# A nanobody interface with proteasome assembly chaperone 4

The target is proteasome assembly chaperone 4 from Hymenoptera, a protein that helps build the proteasome core. The sequence used may cover only one domain.

Target sequence: MDRTMAEPKNIDPELVTCSFKCHNILTIVGDIKISCQMIKMKDSYYIWVGDIVDSVMNDLSLALISDYEKVPISTKLMGSAIDSTSINMAARLATKLGKPVYISFNIKADKLSIPAIEKKLSQEISNSLALLEK

The binder is a 117-residue nanobody (VHH), with three binding loops called CDR1, CDR2 and CDR3.

Starting sequence: DVQLVESGGGVVQPGGSLRLSCVASGYSSPVLVFGWYRQAPGKEREKVAHIFLGGITSYADSAKGRFTISRDESKNTVYLQMNSLRPEDTAAYYCRALGVGPVLFYWGQGTLVTVSS

The two are predicted to dock like this:
């Protein structure tokens, strides 16, 4: 992101649209090219998955960590309740990362391909977010 | 309290342009997702465009190539630049926001767009 405004300060205010720790991955699962944008917030993670060239946002799920349950509480915020991919991914990542996770999953693929896509992405996302912590 | 206030609607001729604005107030955290929706008379409310906190955008097929969604984080404002307007774009346009933290979806009151000769 380029600036057209005032010089940066100690805190980069004109880079505020990128002030959160952001990380982008491009990966391929089978023949499907997948873009992933990850944003680290103070106490949560936000992840968008899809095709950056023809981007859509038709789906969003949230997983929360509960003091009383070892399994995260997951819910669909946007999109079809029938498609459980983002719910499952959010729950898995929230468990691994120990923080709330928002996931938007926007990949059209047959039902046989989804588990492999989900597994590959969850691993790459968690690895990349670990790098953002450093 | 969270409040969304839309503006910029009006009457234009076919082929004209309008820029809608929606100011979000009352948030203690950044808005995660802004969206524009529209509802024509006798039809269900439909998605027009979304913009995610990181700048990812998505558009309904009817809006691609003609409409541009953008956001200004310093003003907590989302915009919809509508070009090449057609009579079928006539609708009430609604801003929607999802906040960070306790997850709450909010709607604005809407702004009217009329495209006619």
């Amino acid at each position: 992101m380029d600036r057209t405004m005032a010089e940066p300060k100690n805190i980069d205010p004109e880079l505020v649209t990128c002030s959160f720790k952001c990380h982008n991955i491009l990966t391929i699962v089978g023949d499907i090219k997948i873009s992933c944008q990850m944003i680290k917030m103070k106490d949560s993670y936000y992840i968008w998955v899809g095709d950056i060239v023809d981007s859509v946002m038709n789906d969003l799920s949230l997983a929360l960590i509960s003091d009383y349950e070892k399994v995260p509480i997951s819910t669909k915020l946007m999109g079809s309740a029938i498609d459980s991919t983002s719910i499952n991914m959010a729950a898995r990542l929230a468990t691994k990362l120990g923080k709330p996770v928002y996931i938007s999953f926007n990949i059209k693929a047959d039902k046989l391909s989804i588990p492999a896509i989900e597994k590959k992405l969850s691993q790459e996302i968690s690895n990349s977010l670990a790098l953002l912590e450093k | 309290d969270v409040q969304l206030v839309e503006s910029g609607g009006g009457v234009v001729q076919p082929g004209g342009s309008l820029r809608l604005s929606c100011v979000a107030s009352g948030y203690s955290s950044p808005v995660l997702v802004f969206g524009w929706y529209r509802q024509a008379p006798g039809k269900e409310r439909e998605k027009v465009a979304h913009i995610f906190l990181g700048g990812i955008t998505s558009y309904a097929d009817s809006a691609k190539g003609r409409f541009t969604i953008s956001r200004d984080e310093s003003k907590n404002t989302v915009y919809l630049q509508m070009n090449s307007l057609r009579p079928e774009d006539t609708a009430a346009y609604y801003c929607r926001a999802l906040g960070v933290g306790p997850v709450l979806f909010y709607w604005g009151q809407g702004t009217l767009v009329t495209v006619s000769s």

The site on the target combines strand residues Q37, I39, Y46, W48, L60, L62, L64, L77, M78 and Y102 with loop residues T17, F20, M41, S44 and S55 to N58. Numbering runs sequentially along each chain and follows no antibody scheme.

All structures and binding outcomes here come from computation, and none has been measured. Each mutant is made from the best design so far, called the template, and compared with it. Substitutions are always in the binder. The first template is the starting design, which cannot be placed on the target with confidence.

## CDR2 and CDR3

Under F105V, in CDR3, the interface is predicted to become weaker. Valine replaces a broad aromatic ring with a short, branched side chain that offers less hydrophobic surface. Neither version has a reliable pose, so the loss cannot be traced to a contact. F105 stays.

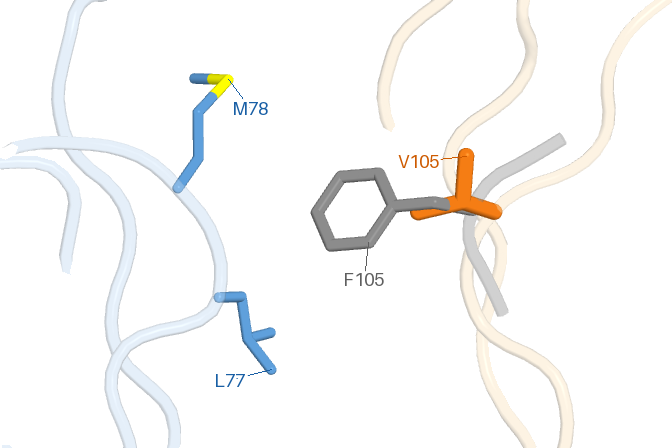
Binder F105V near target L77 and M78, with the old side chain gray, the new one orange and target residues blue. Dashes in these pictures mark polar contacts in a single prediction; the discussion ignores those that don't recur across predictions.

The I56M mutant, in CDR2, is expected to bind worse. Methionine is also hydrophobic, but longer and more flexible than isoleucine. The placement remains uncertain and offers no explanation, and the template keeps I56.

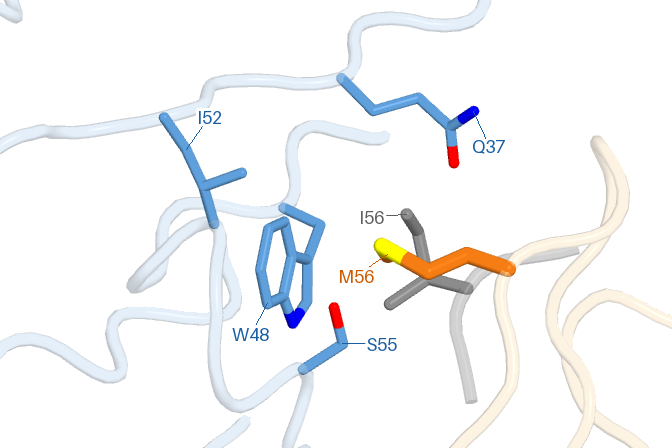
Binder I56M with target Q37, W48, I52 and S55.

V100Y in CDR3 sends predicted binding down relative to the template. Tyrosine adds a large ring and a hydroxyl, yet the binder still finds no dependable position on the target. V100 is retained.

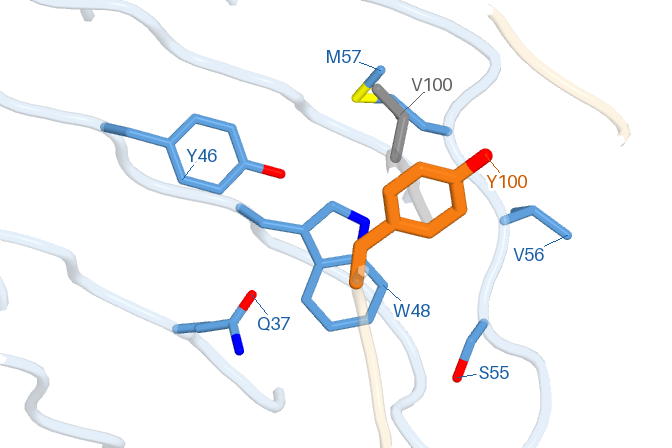
Binder V100Y near target Y46, W48 and M57, with the old binder laid onto the new pose.

Together, the CDR2 substitutions L53W, G54Y and T57L probably impair binding, according to the prediction. All three add hydrophobic bulk, and G54Y also removes the backbone freedom of glycine. With no trustworthy pose, their effects cannot be separated, and all three are dropped.

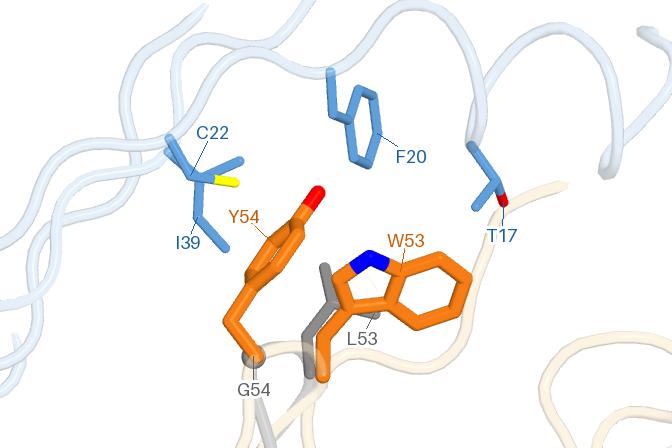
Binder L53W and G54Y near target T17, F20, C22 and I39, with the old binder laid onto the new pose.

Under P102S, in CDR3, the modelled interface becomes much stronger. The binder now takes a defined position, and the backbone of its S102 hydrogen-bonds to target Y102. Proline restricts backbone shape and has no amide hydrogen to donate, so removing it plausibly lets the loop settle against the tyrosine. This mutant becomes the template.

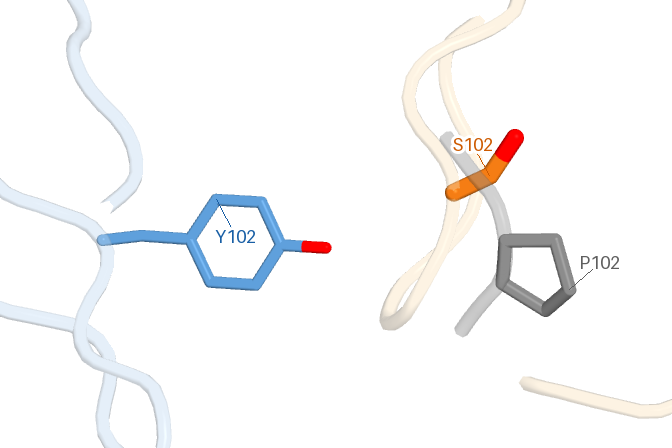
Binder P102S beside target Y102, with the old binder laid onto the new pose.

## The surface around target Y46, W48 and M57

The mutant combining L32Q in CDR1, H50M in CDR2 and G99A in CDR3 is predicted to bind far worse. In the template, binder L32 lies against target Y46 and Y102, H50 rests on target M78, and G99 grazes target Y102. The mutant can no longer be placed reliably.

Glutamine may be too polar for a spot between two aromatic rings, and methionine lacks the ring and hydrogen-bonding nitrogens of histidine. No substitution is tested alone, however, so the cause stays open. The template is unchanged.

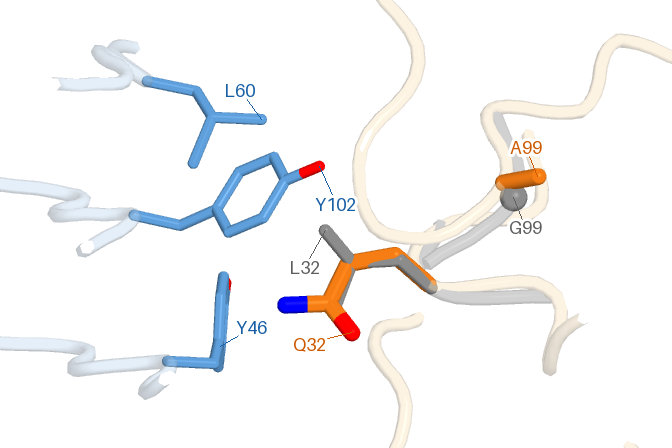
Binder L32Q and G99A near target Y46, L60 and Y102, with the mutant laid onto the earlier design's pose.

F52A in CDR2, with G99F and L104S in CDR3, takes predicted binding sharply up. Binder F52 lies across target Y46, W48 and M57, whereas A52 meets only M57. Position 99 just brushes target Y102 as either residue, and position 104 has no lasting contact before or after.

The pose shifts. Binder V33 reaches target M78, and binder I56 settles against target V56 and M57. Binder S58 gives up its packing and hydrogen bond with target M57, and binder S102 loses its backbone bond to target Y102. Removing the ring at 52 may let the neighboring residues seat better, though the gain belongs to the three substitutions as a set. All three enter the template.

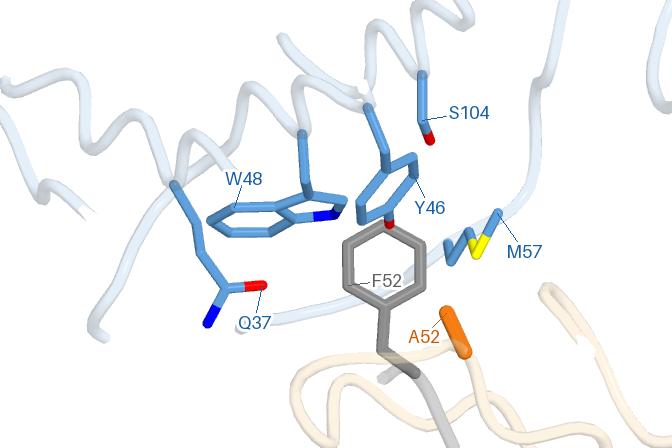
Binder F52A with target Q37, Y46, W48, M57 and S104.

L32F in CDR1 is predicted to impair binding. Phenylalanine keeps the leucine's contacts with target Y46 and Y102 and adds target L60. Elsewhere, binder V33 leaves target M78 and binder L53 leaves target I39. The larger ring seems to gain its extra contact at the expense of other packing, and L32 stays.

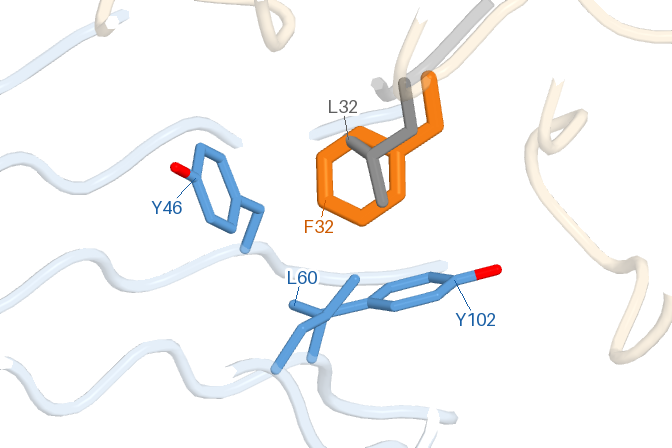
Binder L32F with target Y46, L60 and Y102.

Under A52L, in CDR2, the computed interface becomes much weaker. The alanine's methyl group sits against target M57, and with leucine in its place the binder has no dependable pose. Size alone is an incomplete explanation, since the earlier template docks with phenylalanine here. The branched shape of leucine may be especially awkward in this space. A52 is kept.

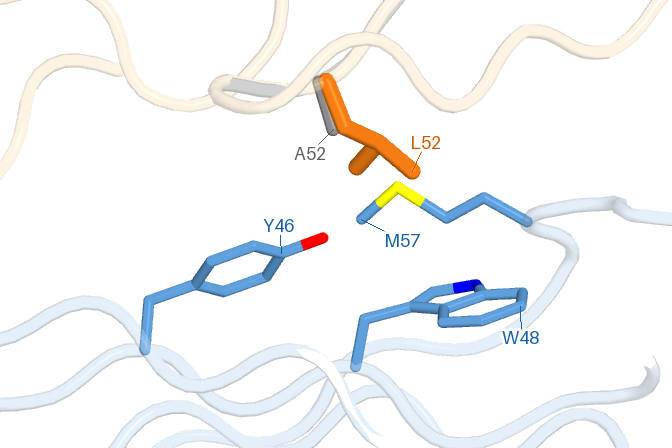
Binder A52L near target Y46, W48 and M57, with the mutant laid onto the earlier design's pose.

## CDR2 and its neighboring loops

The mutant with S29L in CDR1, S58M in CDR2 and V103F in CDR3 is expected to bind worse. Position 29 makes no consistent contact either way. Binder S58 hydrogen-bonds to target N58, while methionine can only rest against it. Binder V103 skims target L62 and L77, whereas F103 packs against L62 and L64, and binder L53 also gains target M41.

The added hydrophobic contact brings no net benefit. Losing the hydroxyl at 58 is one possible reason, but the three substitutions are not separated. None is carried forward.

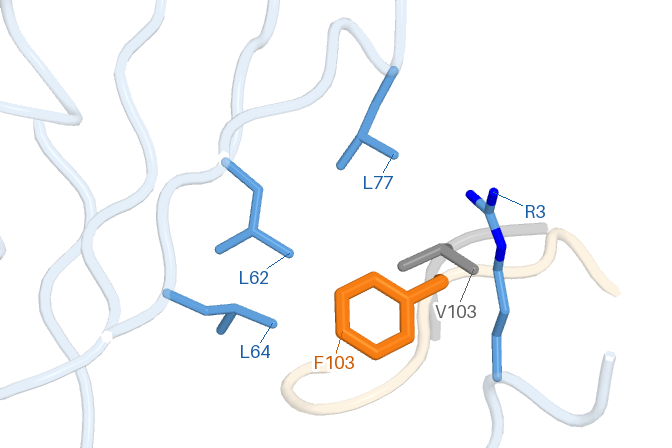
Binder V103F with target R3, L62, L64 and L77.

A52Y in CDR2 brings predicted binding far down. Tyrosine extends beyond the alanine's contact with target M57 to reach Y46 and W48, as phenylalanine did earlier. The pose shifts, and the backbone of binder T57 gains a hydrogen bond to target S55. Meanwhile binder V33 loses target M78, binder H50 loses its bond to the target M57 backbone, and the backbone of binder G54 loses its bond to target Q37.

Taken with A52L, this suggests that a large side chain at 52 keeps the surrounding residues from their best positions. The template retains alanine.

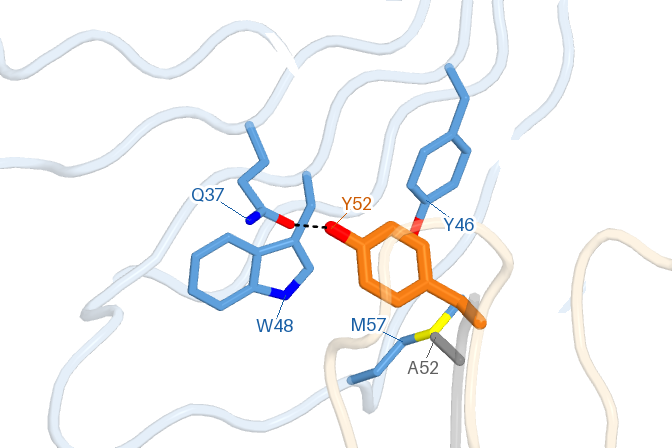
Binder A52Y with target Q37, Y46, W48 and M57.

I56F in CDR2 probably weakens binding, by the model's estimate. Isoleucine fits against target W48, V56 and M57. Phenylalanine keeps W48 but exchanges the other two for Q37 and S55, and the binder moves. Binder T57 forms backbone-to-backbone hydrogen bonds with target S55 and M57, binder L53 trades target I39 for Y46, and binder G54 loses its bond to target Q37.

The new bonds apparently do not make up for the displaced packing. With methionine also disfavored earlier, the compact branched shape of isoleucine seems to suit this spot, and it stays.

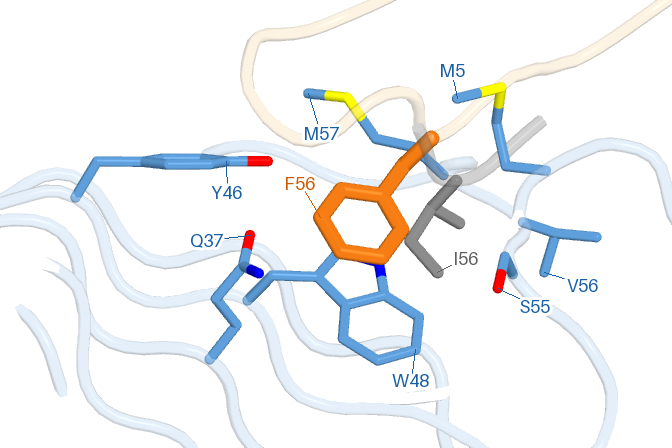
Binder I56F with target Q37, W48, S55, V56 and M57.

Under L53F, also in CDR2, the interface is expected to weaken. Both side chains contact target F20 and I39, so the ring finds no new partner. Binder L32 gains target M41, binder K47 bonds to target N58, and binder S58 touches target M57. Against that, binder V33 loses target M78, binder I56 loses target V56, and binder H50 loses its bond to the target M57 backbone. The extra bulk may unsettle the fit nearby, and L53 remains.

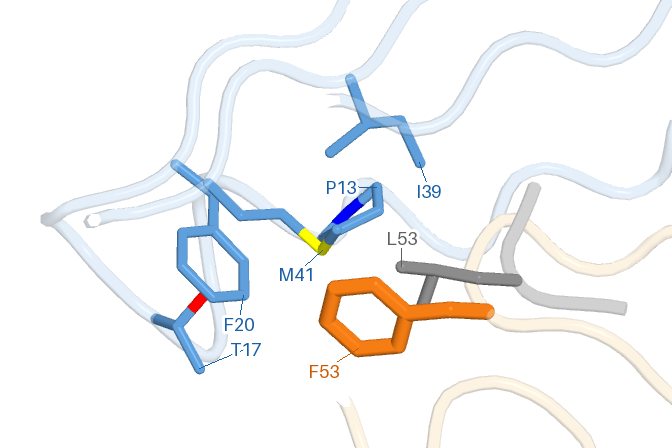
Binder L53F with target F20, I39 and M41.

For the mutant carrying Y27L and S29D in CDR1 and V100L in CDR3, modelled binding is worse. Positions 27 and 29 have no persistent target contact in either design. Binder L100 keeps the valine's contact with target M41 and adds target Y102, and the pose shifts. These contacts do not explain the decline, which could also come from altered loop shape or the new charge. The template stands.

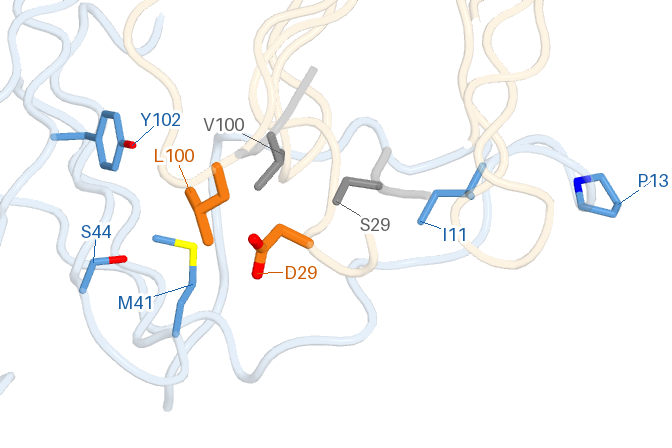
Binder V100L and S29D with target M41, S44 and Y102.

## Around target M78, Y102 and N58

V33I in CDR1 leaves predicted binding about level with the template. The side chain, one carbon longer, contacts target M57 in place of M78, and the pose shifts. Binder L53 gains target M41, and binder S58 packs against target V56 and M57 but loses its bond to N58. Binder H50 loses its bond to the target M57 backbone, and binder I56 leaves target V56. Gains and losses appear to cancel, so V33 is kept.

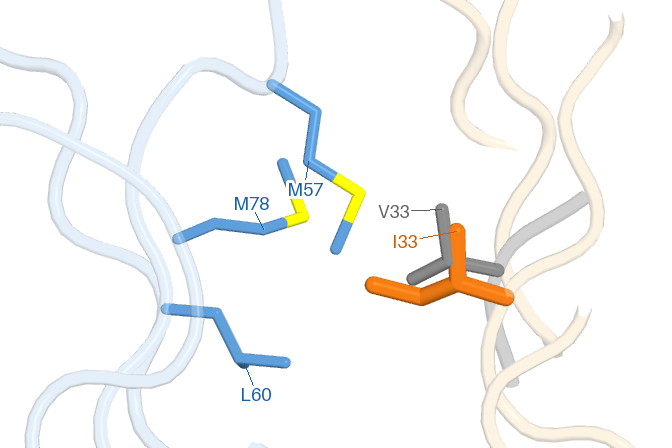
Binder V33I with target M57, L60 and M78.

S102N in CDR3 is predicted to make little difference to binding. Binder S102 only grazes target Y102 in this template, while N102 hydrogen-bonds to it through the backbone. Binder I56 also picks up target S55. The restored bond gives no clear advantage, which suggests that either small polar residue can serve in place of proline. Serine stays.

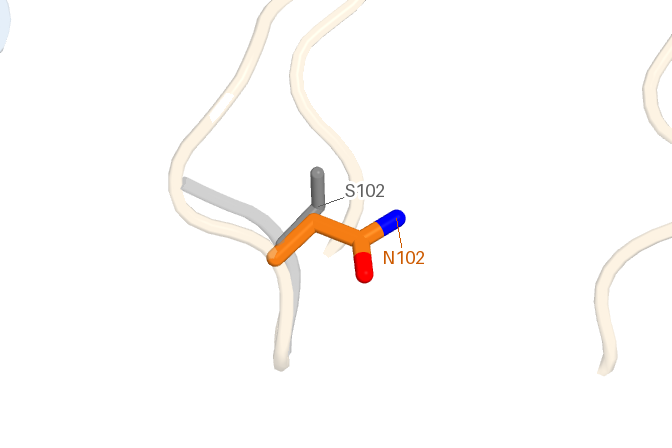
Close-up of binder S102N, with no target residue near enough to be drawn.

Under S58T, in CDR2, the modelled interface becomes stronger. Serine hydrogen-bonds to target N58, whereas threonine bonds to the backbone of target M57. Nearby, binder I56 gains target S55 and lets go of M57. Threonine keeps the hydroxyl and adds a methyl branch, which may hold it in a better orientation for bonding. This mutant becomes the template.

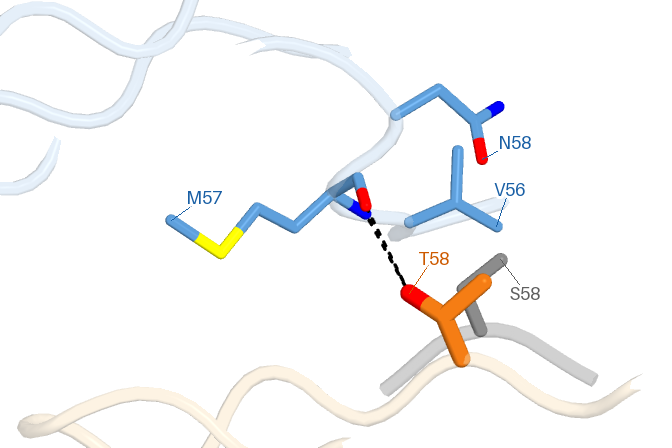
Binder S58T with target V56, M57 and N58.

## The whole interface

The S58T mutant is the best design overall. It differs from the start by F52A, S58T, G99F, P102S and L104S, has a confidently modelled interface, and is predicted to bind far better.

Final sequence: DVQLVESGGGVVQPGGSLRLSCVASGYSSPVLVFGWYRQAPGKEREKVAHIALGGITTYADSAKGRFTISRDESKNTVYLQMNSLRPEDTAAYYCRALFVGSVSFYWGQGTLVTVSS

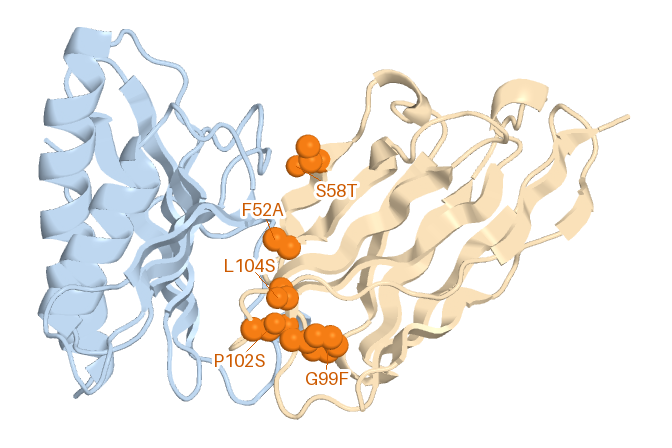
The final complex, with the target pale blue, the binder pale orange and the side chains that differ from the start as orange spheres.

The predictions favor a CDR2 fitted closely around target M57. Binder H50 and T58 hydrogen-bond to that residue's backbone, while H50, A52 and V33 pack against it. Position 52 does best with a very small side chain, and position 58 with a short hydroxyl-bearing one, threonine ahead of serine.

Around this center, medium-sized aliphatic side chains are favored. Binder L32 meets target Y46 and Y102, L53 meets F20, I39 and M41, and I56 meets W48, S55 and V56. Position 33 accepts valine or isoleucine.

In CDR3, the predictions favor serine or asparagine at 102, and the final backbone at binder G101 and S102 bonds to target Y102. Binder V100 against target M41 and F105 against target M78 are worth keeping, although their single substitutions were tested only without a reliable pose. Binder V33 and H50 also touch target M78. Binder P30 on target F20, framework E73 on target T17 and the G54 backbone bond to target Q37 complete the interface, but none is tested alone.

The predictions argue against proline at 102, leucine or tyrosine at 52, and phenylalanine at 32, 53 or 56. On this surface, a larger side chain often adds contacts of its own while costing the binder its fit elsewhere.